A small acidic protein asks two things of a binder: to cover its exposed hydrophobic side chains, and to accommodate the carboxylates beside them, which are costly to strip of water. The target here was such a protein, a HypC/HybG/HupF family hydrogenase formation chaperone from Shewanella, and the binder was a helical minibinder of 89 residues.

Target sequence: MCLSIPSKVVELHPDEQAVTVDTMGVKRKVSSHLLAEPLALDDYVLIHIGFVMNKIDKADAMESLALYKEIVSKLEQQEREA

Starting binder: SARRRLRAFRMFFRNLLAVVRELPDEDDPEADREIAEFLEERLRELEEGERTGEHEETNERVMKKLLRFMRKVLKAMRKRLKKMQAAAQ

Computed backbone of the complex, before any changes:
Amino acid sequence: MCLSIPSKVVELHPDEQAVTVDTMGVKRKVSSHLLAEPLALDDYVLIHIGFVMNKIDKADAMESLALYKEIVSKLEQQEREA
Amino acid sequence: SARRRLRAFRMFFRNLLAVVRELPDEDDPEADREIAEFLEERLRELEEGERTGEHEETNERVMKKLLRFMRKVLKAMRKRLKKMQAAAQ
Repeated sequence: MCLSIPSKVVELHPDEQAVTVDTMGVKRKVSSHLLAEPLALDDYVLIHIGFVMNKIDKADAMESLALYKEIVSKLEQQEREA
Repeated sequence: SARRRLRAFRMFFRNLLAVVRELPDEDDPEADREIAEFLEERLRELEEGERTGEHEETNERVMKKLLRFMRKVLKAMRKRLKKMQAAAQ
């Protein structure tokens, strides 16, 4: 699934132009070289194919994560009923 | 809040549209066009709902349309992933 899920910055790697993000409990290192603004710990970002796309508001990130979980739940329900 | 949920939908569709445009399915451009048109229509629907203040009603309509279409989107995304892996060899 290629959907962008809000991710929290948990580690900075400025010497590599990268950050480690936590996406719903899964940590991965992603490039931040395309982002013009600085990143800090606990910032929320959107990731696209290994790149940080942009920084997002924390409350918006939380609502987006809740929406994503709801979509997945509804899709699973649809498959059971099919 | 319903307004914040509407913004979350907009974020979701904008990001998915970007993925479709950045990773085109060269074998089935008609499927890509159909998906892009669906996403663009949803974004226009969300813009109208925000303008009119009908946040909750818009969110419900958009969710229903997404769930009906989501299996097609997921199938197309899996196909892209397989083609990317094959092309990397």

All structures and outcomes below were computed, and none was confirmed by experiment. Substitutions always refer to the binder.

## Arg7Asn and Glu22Met

The Arg7Asn, Glu22Met mutant was predicted to engage the target about as strongly as the starting design. Position 7 lost its salt bridge to target Asp60, position 22 traded a graze of target His48 for one of Ile49, and binder Met84 also reached Ile49. The changes may have been minor or may have cancelled, and neither substitution was kept.

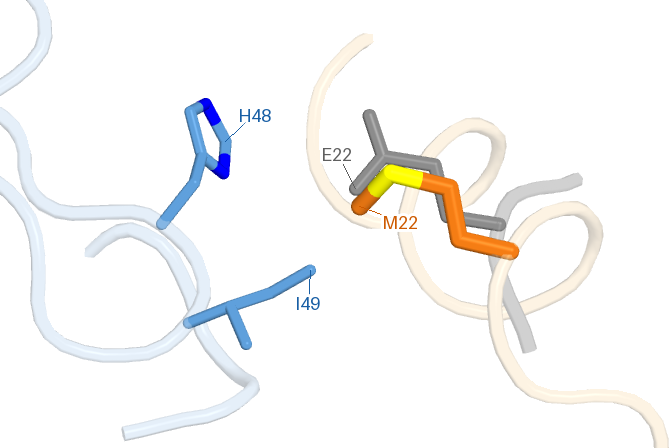
Glu22Met near target His48 and Ile49, with the old side chain gray, the new one orange and target residues blue. The close-ups each come from a single predicted structure, whose polar contacts are dashed; the text follows the consensus of the predictions, so the two can differ.

## Asn15Gln, Gln85Leu and Ala87Ile

With Asn15Gln, Gln85Leu and Ala87Ile, the binder was expected to bind more tightly. In helix 1, Asn15 had simply rested against target Ser4, whereas the longer Gln15 also touched Leu3 and hydrogen-bonded to Tyr68 and the Ser4 backbone. Positions 85 and 87 had no lasting contact before or after. Glutamine's reach is a plausible cause, but it was not tested alone, and all three were carried forward.

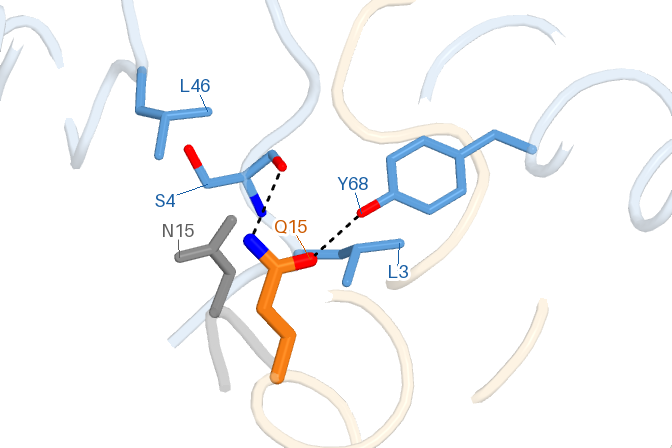
Asn15Gln with target Leu3, Ser4, Leu46 and Tyr68.

## Leu74Arg

Leu74Arg was predicted to benefit binding and joined the running best. In helix 4, leucine had only brushed target Leu75, while arginine lay against Glu79, where a long cationic side chain should suit the acidic surroundings. Binder Met70 and Ile87 also gained contacts with target Ile71 and Leu3, respectively, and the backbone of binder Leu67 hydrogen-bonded to target Gln78.

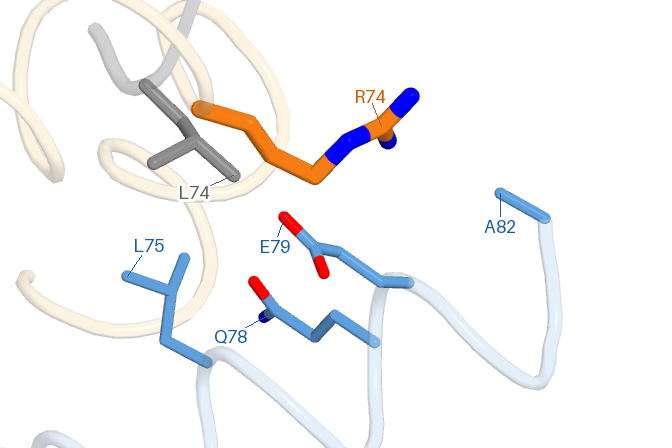
Leu74Arg with target Leu75, Gln78, Glu79 and Ala82.

## Met63Phe

With Met63Phe in place, modelled engagement was far worse than for the running best. Met63, in helix 3, had leaned on target Glu70, but the mutant could not be placed reliably and was dropped. Perhaps the rigid ring was hard to accommodate in the binder as it then stood.

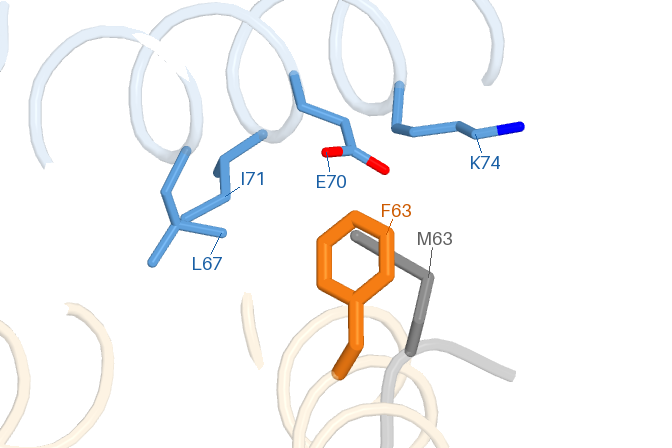
Met63Phe with target Leu67, Glu70, Ile71 and Lys74.

## Leu85Glu

The Leu85Glu mutant was predicted to engage the target far less strongly than the running best. Leu85 had by now settled against target Ile5, and glutamate gave no trustworthy complex. A charge beside that hydrophobic side chain was probably costly.

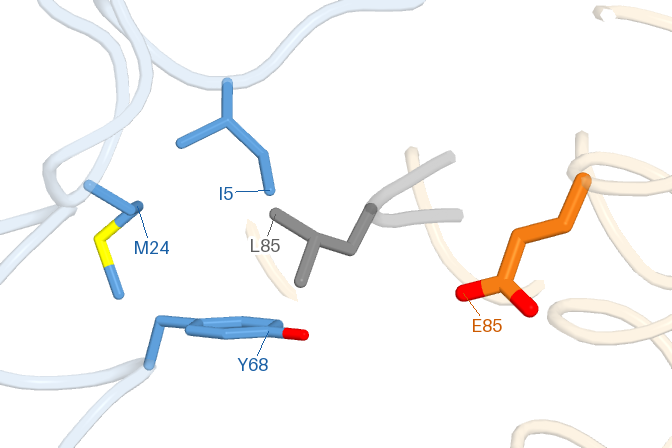
Leu85Glu laid onto the earlier design's pose, with target Ile5, Met24 and Tyr68.

## Arg5Asp, Leu85Phe and Gln89Phe

With Arg5Asp, Leu85Phe and Gln89Phe, the binder was expected to bind far less tightly. Arg5 had formed salt bridges with target Glu63 and Glu70, Leu85 had covered target Ile5, and Gln89 had contacted target Val26 and Arg28. No dependable arrangement emerged. Aspartate facing glutamates is an obvious suspect, though either new ring could have contributed.

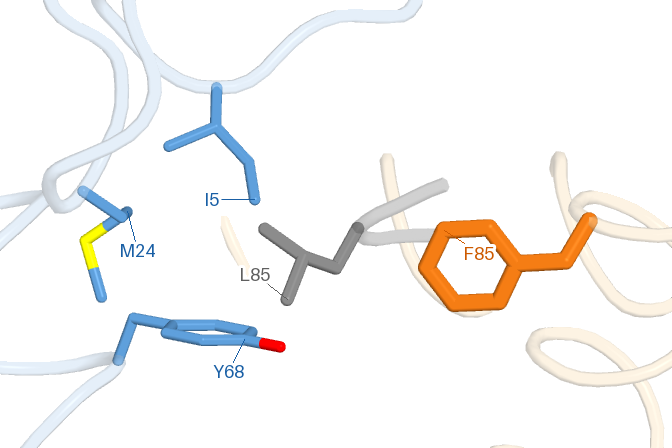
Leu85Phe laid onto the earlier design's pose, with target Ile5, Met24 and Tyr68.

## Leu39Ala and Met63Phe

Together, Leu39Ala and Met63Phe were predicted to be highly beneficial for binding, and both were kept. Phe63 retained methionine's contact with target Glu70 and added Lys74, while binder Arg71 gained a salt bridge to target Glu81. Some packing was lost, including that of binder Phe12 on target Tyr68.

Position 39, in helix 2, made no persistent target contact as either residue. Yet Met63Phe alone had fared badly in the same background, so Ala39 changed how the ring was tolerated, possibly by giving the helices room to repack. Leu39Ala was not tried by itself.

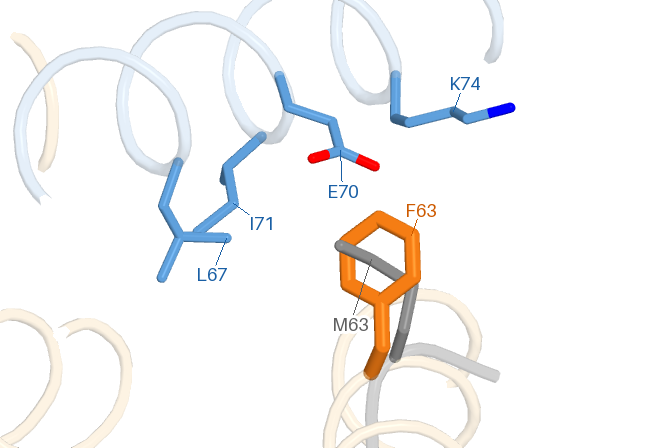
Met63Phe with target Leu67, Glu70, Ile71 and Lys74.

## Glu26Pro

With Glu26Pro in place, predicted engagement was far worse than for the running best. Neither residue at this loop position held the target, although binder Met11 lost its contact with target Pro6. The contacts explain little here; proline may have restricted the loop after helix 1.

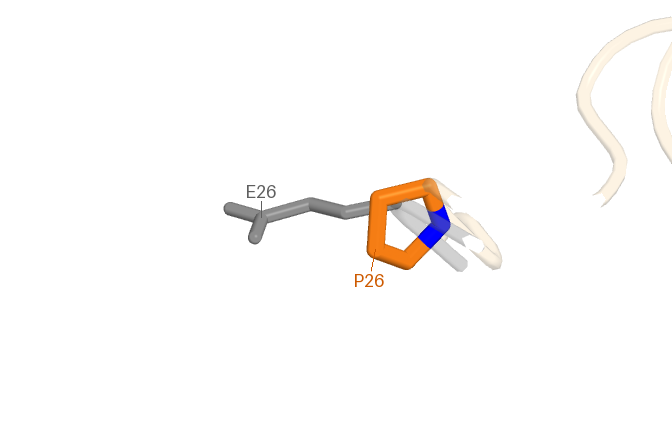
Glu26Pro, with the old binder laid onto the new pose and no target residue close enough to draw.

## Leu81Thr

The Leu81Thr mutant was computed to engage the target far less strongly than the running best. The backbone of Leu81, in helix 4, had hydrogen-bonded to target Tyr68, whereas Thr81 merely grazed Cys2. The binder shifted, gaining a salt bridge to target Glu79 but losing contacts with Pro6, Asp60 and Gln78. A smaller, polar, beta-branched residue may have seated this helix poorly.

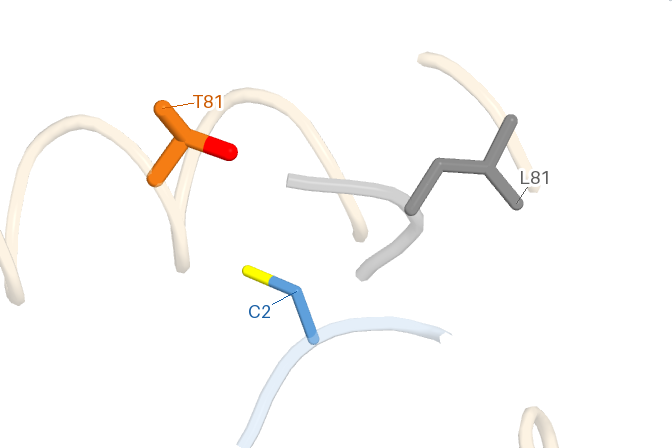
Leu81Thr near target Cys2, with the old binder laid onto the new pose.

## Arg4Trp

With Arg4Trp, the binder was expected to bind far less tightly. Arg4, early in helix 1, had formed salt bridges with target Asp57 and Asp60 and lain along Ala59 and Glu63. The mutant's placement was uncertain, plausibly because a bulky neutral ring cannot pair with this acidic cluster.

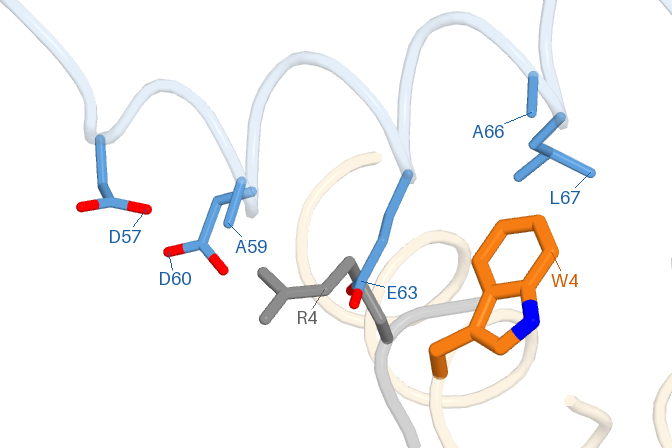
Arg4Trp with target residues including Asp57, Ala59, Asp60 and Glu63.

## Phe9Tyr

Phe9Tyr was predicted to be highly detrimental to binding relative to the running best. Phe9 had sat against target Leu67, and tyrosine yielded no reliable complex. The only addition was a hydroxyl, which may have been buried without a partner.

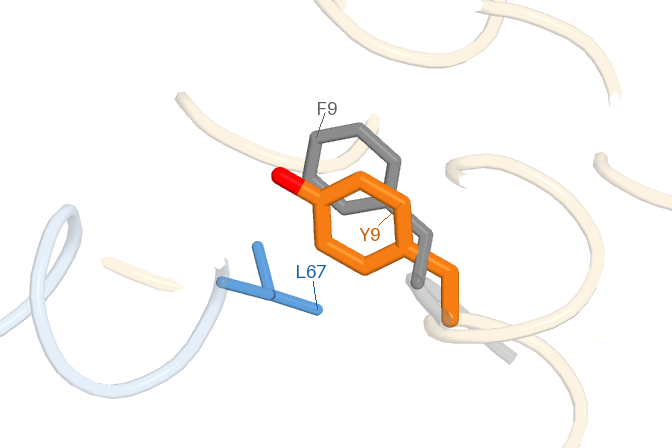
Phe9Tyr beside target Leu67.

## Glu22Phe

With Glu22Phe in place, modelled engagement was far worse than for the running best. Glu22 by now lay against target Met1 and Cys2 and hydrogen-bonded to their backbone. Phenylalanine kept only the packing on Met1, and binder Arg71 lost its salt bridge to target Glu81. New packing elsewhere along helix 1 apparently could not compensate.

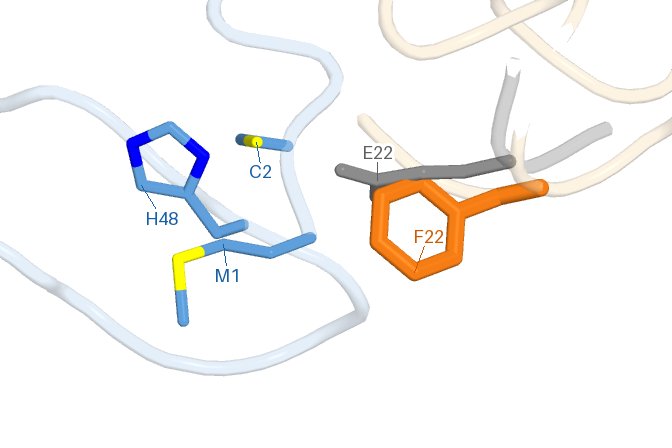
Glu22Phe with target Met1, Cys2 and His48.

## Val73His

The Val73His mutant was predicted to engage the target more strongly and became the running best. Neither residue, in the loop between helices 3 and 4, touched the target consistently. Binder Gln15 gained target Ile5 and binder Leu81 gained target Ile71, while the backbone of binder Ala88 lost hydrogen bonds to target Thr23 and Arg28. The benefit was presumably indirect.

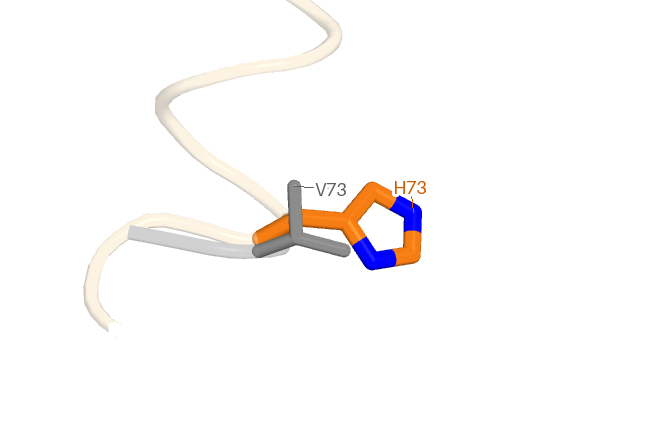
Val73His, with no target residue close enough to draw.

## Arg4Tyr, Ala8Tyr and Ile87Gln

With Arg4Tyr, Ala8Tyr and Ile87Gln, the binder was expected to bind far less tightly. Tyr4 hydrogen-bonded to target Ser64 but gave up the salt bridges to Asp57 and Asp60. Tyr8 reached beyond alanine's footprint to target Ser4 and Tyr68, and binder Phe9 left target Leu67. Gln87 only skimmed target Leu3, whereas isoleucine had contacted Cys2, Ser4 and Arg28. Lost charge pairing, crowding and lost packing could each have contributed.

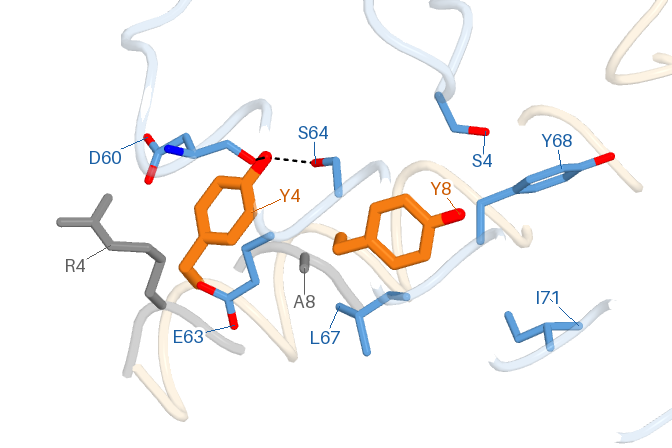
Arg4Tyr and Ala8Tyr with target residues including Ser4, Asp60, Ser64, Leu67 and Tyr68.

## Arg5Val, Arg78Ile and Ala88Tyr

Arg5Val, Arg78Ile and Ala88Tyr were together predicted to be highly detrimental to binding. Arg5 and Arg78 had paired with target Glu70 and Glu79, respectively, and Ala88 had nestled against target Thr23. The mutant could not be positioned with confidence, which might reflect the missing charges, the bulk at position 88, or both.

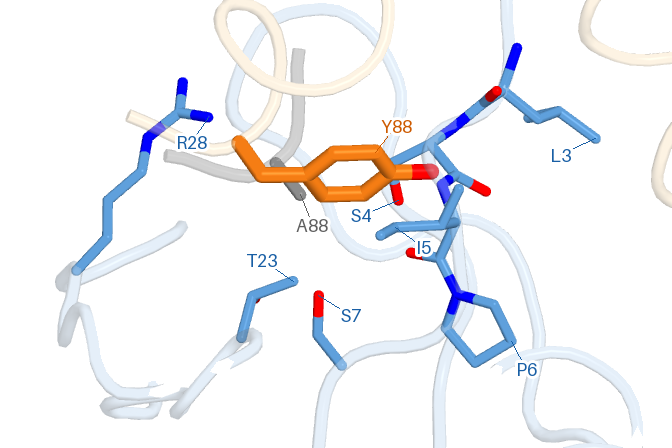
Ala88Tyr laid onto the earlier design's pose, with target Leu3 through Ser7, Thr23 and Arg28.

## Leu67Thr

With Leu67Thr in place, predicted engagement about matched the running best, and leucine stayed. Both residues, in helix 3, touched target Lys74 and hydrogen-bonded through their backbone to Gln78. Those contacts apparently did not require leucine.

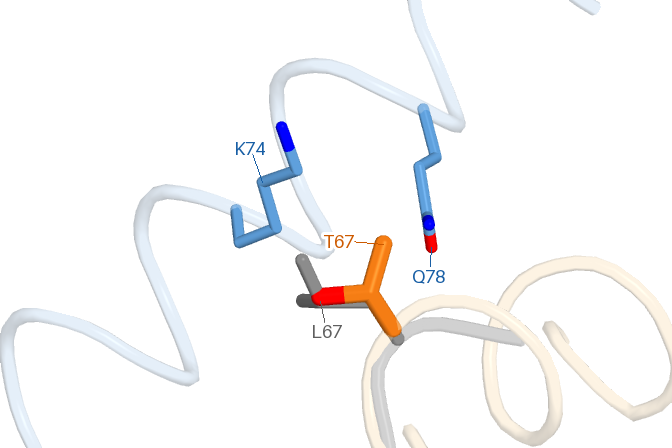
Binder Leu67Thr with target Lys74 and Gln78.

## Leu23Val

The Leu23Val mutant was computed to engage the target less strongly than the running best. Leu23, just past helix 1, had lightly touched target Cys2, and the shorter valine made no lasting contact. So small a loss does not clearly explain the result.

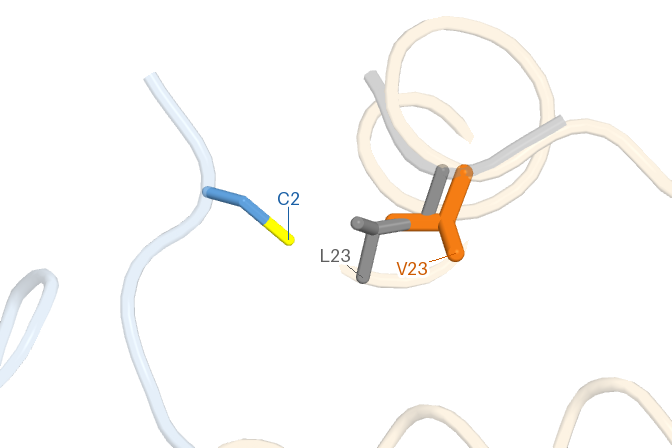
Leu23Val near target Cys2.

## Glu22Gln and Leu81Lys

With Glu22Gln and Leu81Lys, the binder was expected to bind far less tightly. Gln22 still touched target Met1 but lost the hydrogen bonds to the Met1 and Cys2 backbone. Position 81 moved from target Tyr68 and Ile71 to Val72 and Leu75, bringing a charge to hydrophobic surface. Either change could have been responsible, as both positions had been sensitive on their own.

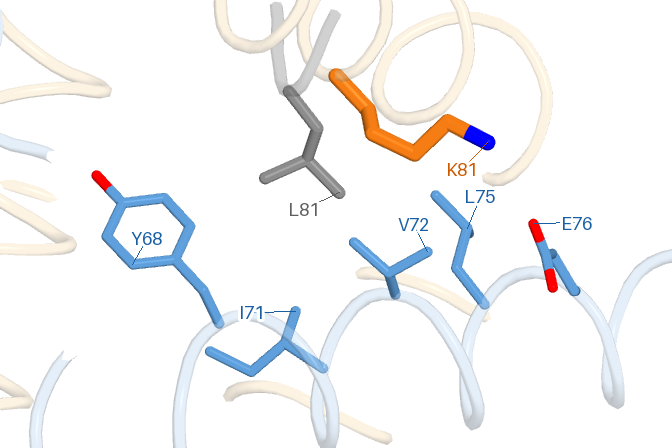
Leu81Lys with target Tyr68, Ile71, Val72, Leu75 and Glu76.

## The overall best

The best design carried Asn15Gln, Leu39Ala, Met63Phe, Val73His, Leu74Arg, Gln85Leu and Ala87Ile. It was predicted to bind far better than the starting design, with a confidently modelled interface.

Final binder: SARRRLRAFRMFFRQLLAVVRELPDEDDPEADREIAEFAEERLRELEEGERTGEHEETNERVFKKLLRFMRKHRKAMRKRLKKMLAIAQ

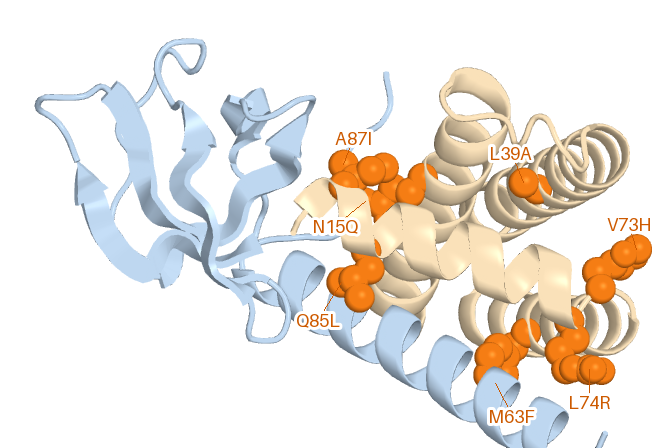
The final complex, with the target pale blue, the binder pale orange and side chains that differ from the start as orange spheres.

## What this target wants

The predictions favor a hydrophobic center flanked by positive charge. At one end, binder Arg4 and Arg5 pair with target Asp57, Asp60 and Glu70; at the other, binder Arg71, Arg74 and Arg78 meet target Glu79 and Glu81. Between them, binder Phe9, Phe12, Leu66, Met70 and Leu81 cover target Leu67, Ile71 and Leu75. Along the target's N-terminal segment, they favor Gln15 and Glu22 on the binder as hydrogen-bond partners for its backbone, with nonpolar residues at 84, 85 and 87. Away from the interface, His73 was favored, and Ala39 accompanied the only favorable result for Phe63.

The predictions argue against aromatic residues at binder positions 4 and 22, tyrosine at 9, polar or charged residues at 81, glutamate at 85, valine at 23 and proline at 26. Position 67 appeared more forgiving, as did position 7, although that was changed only in a pair.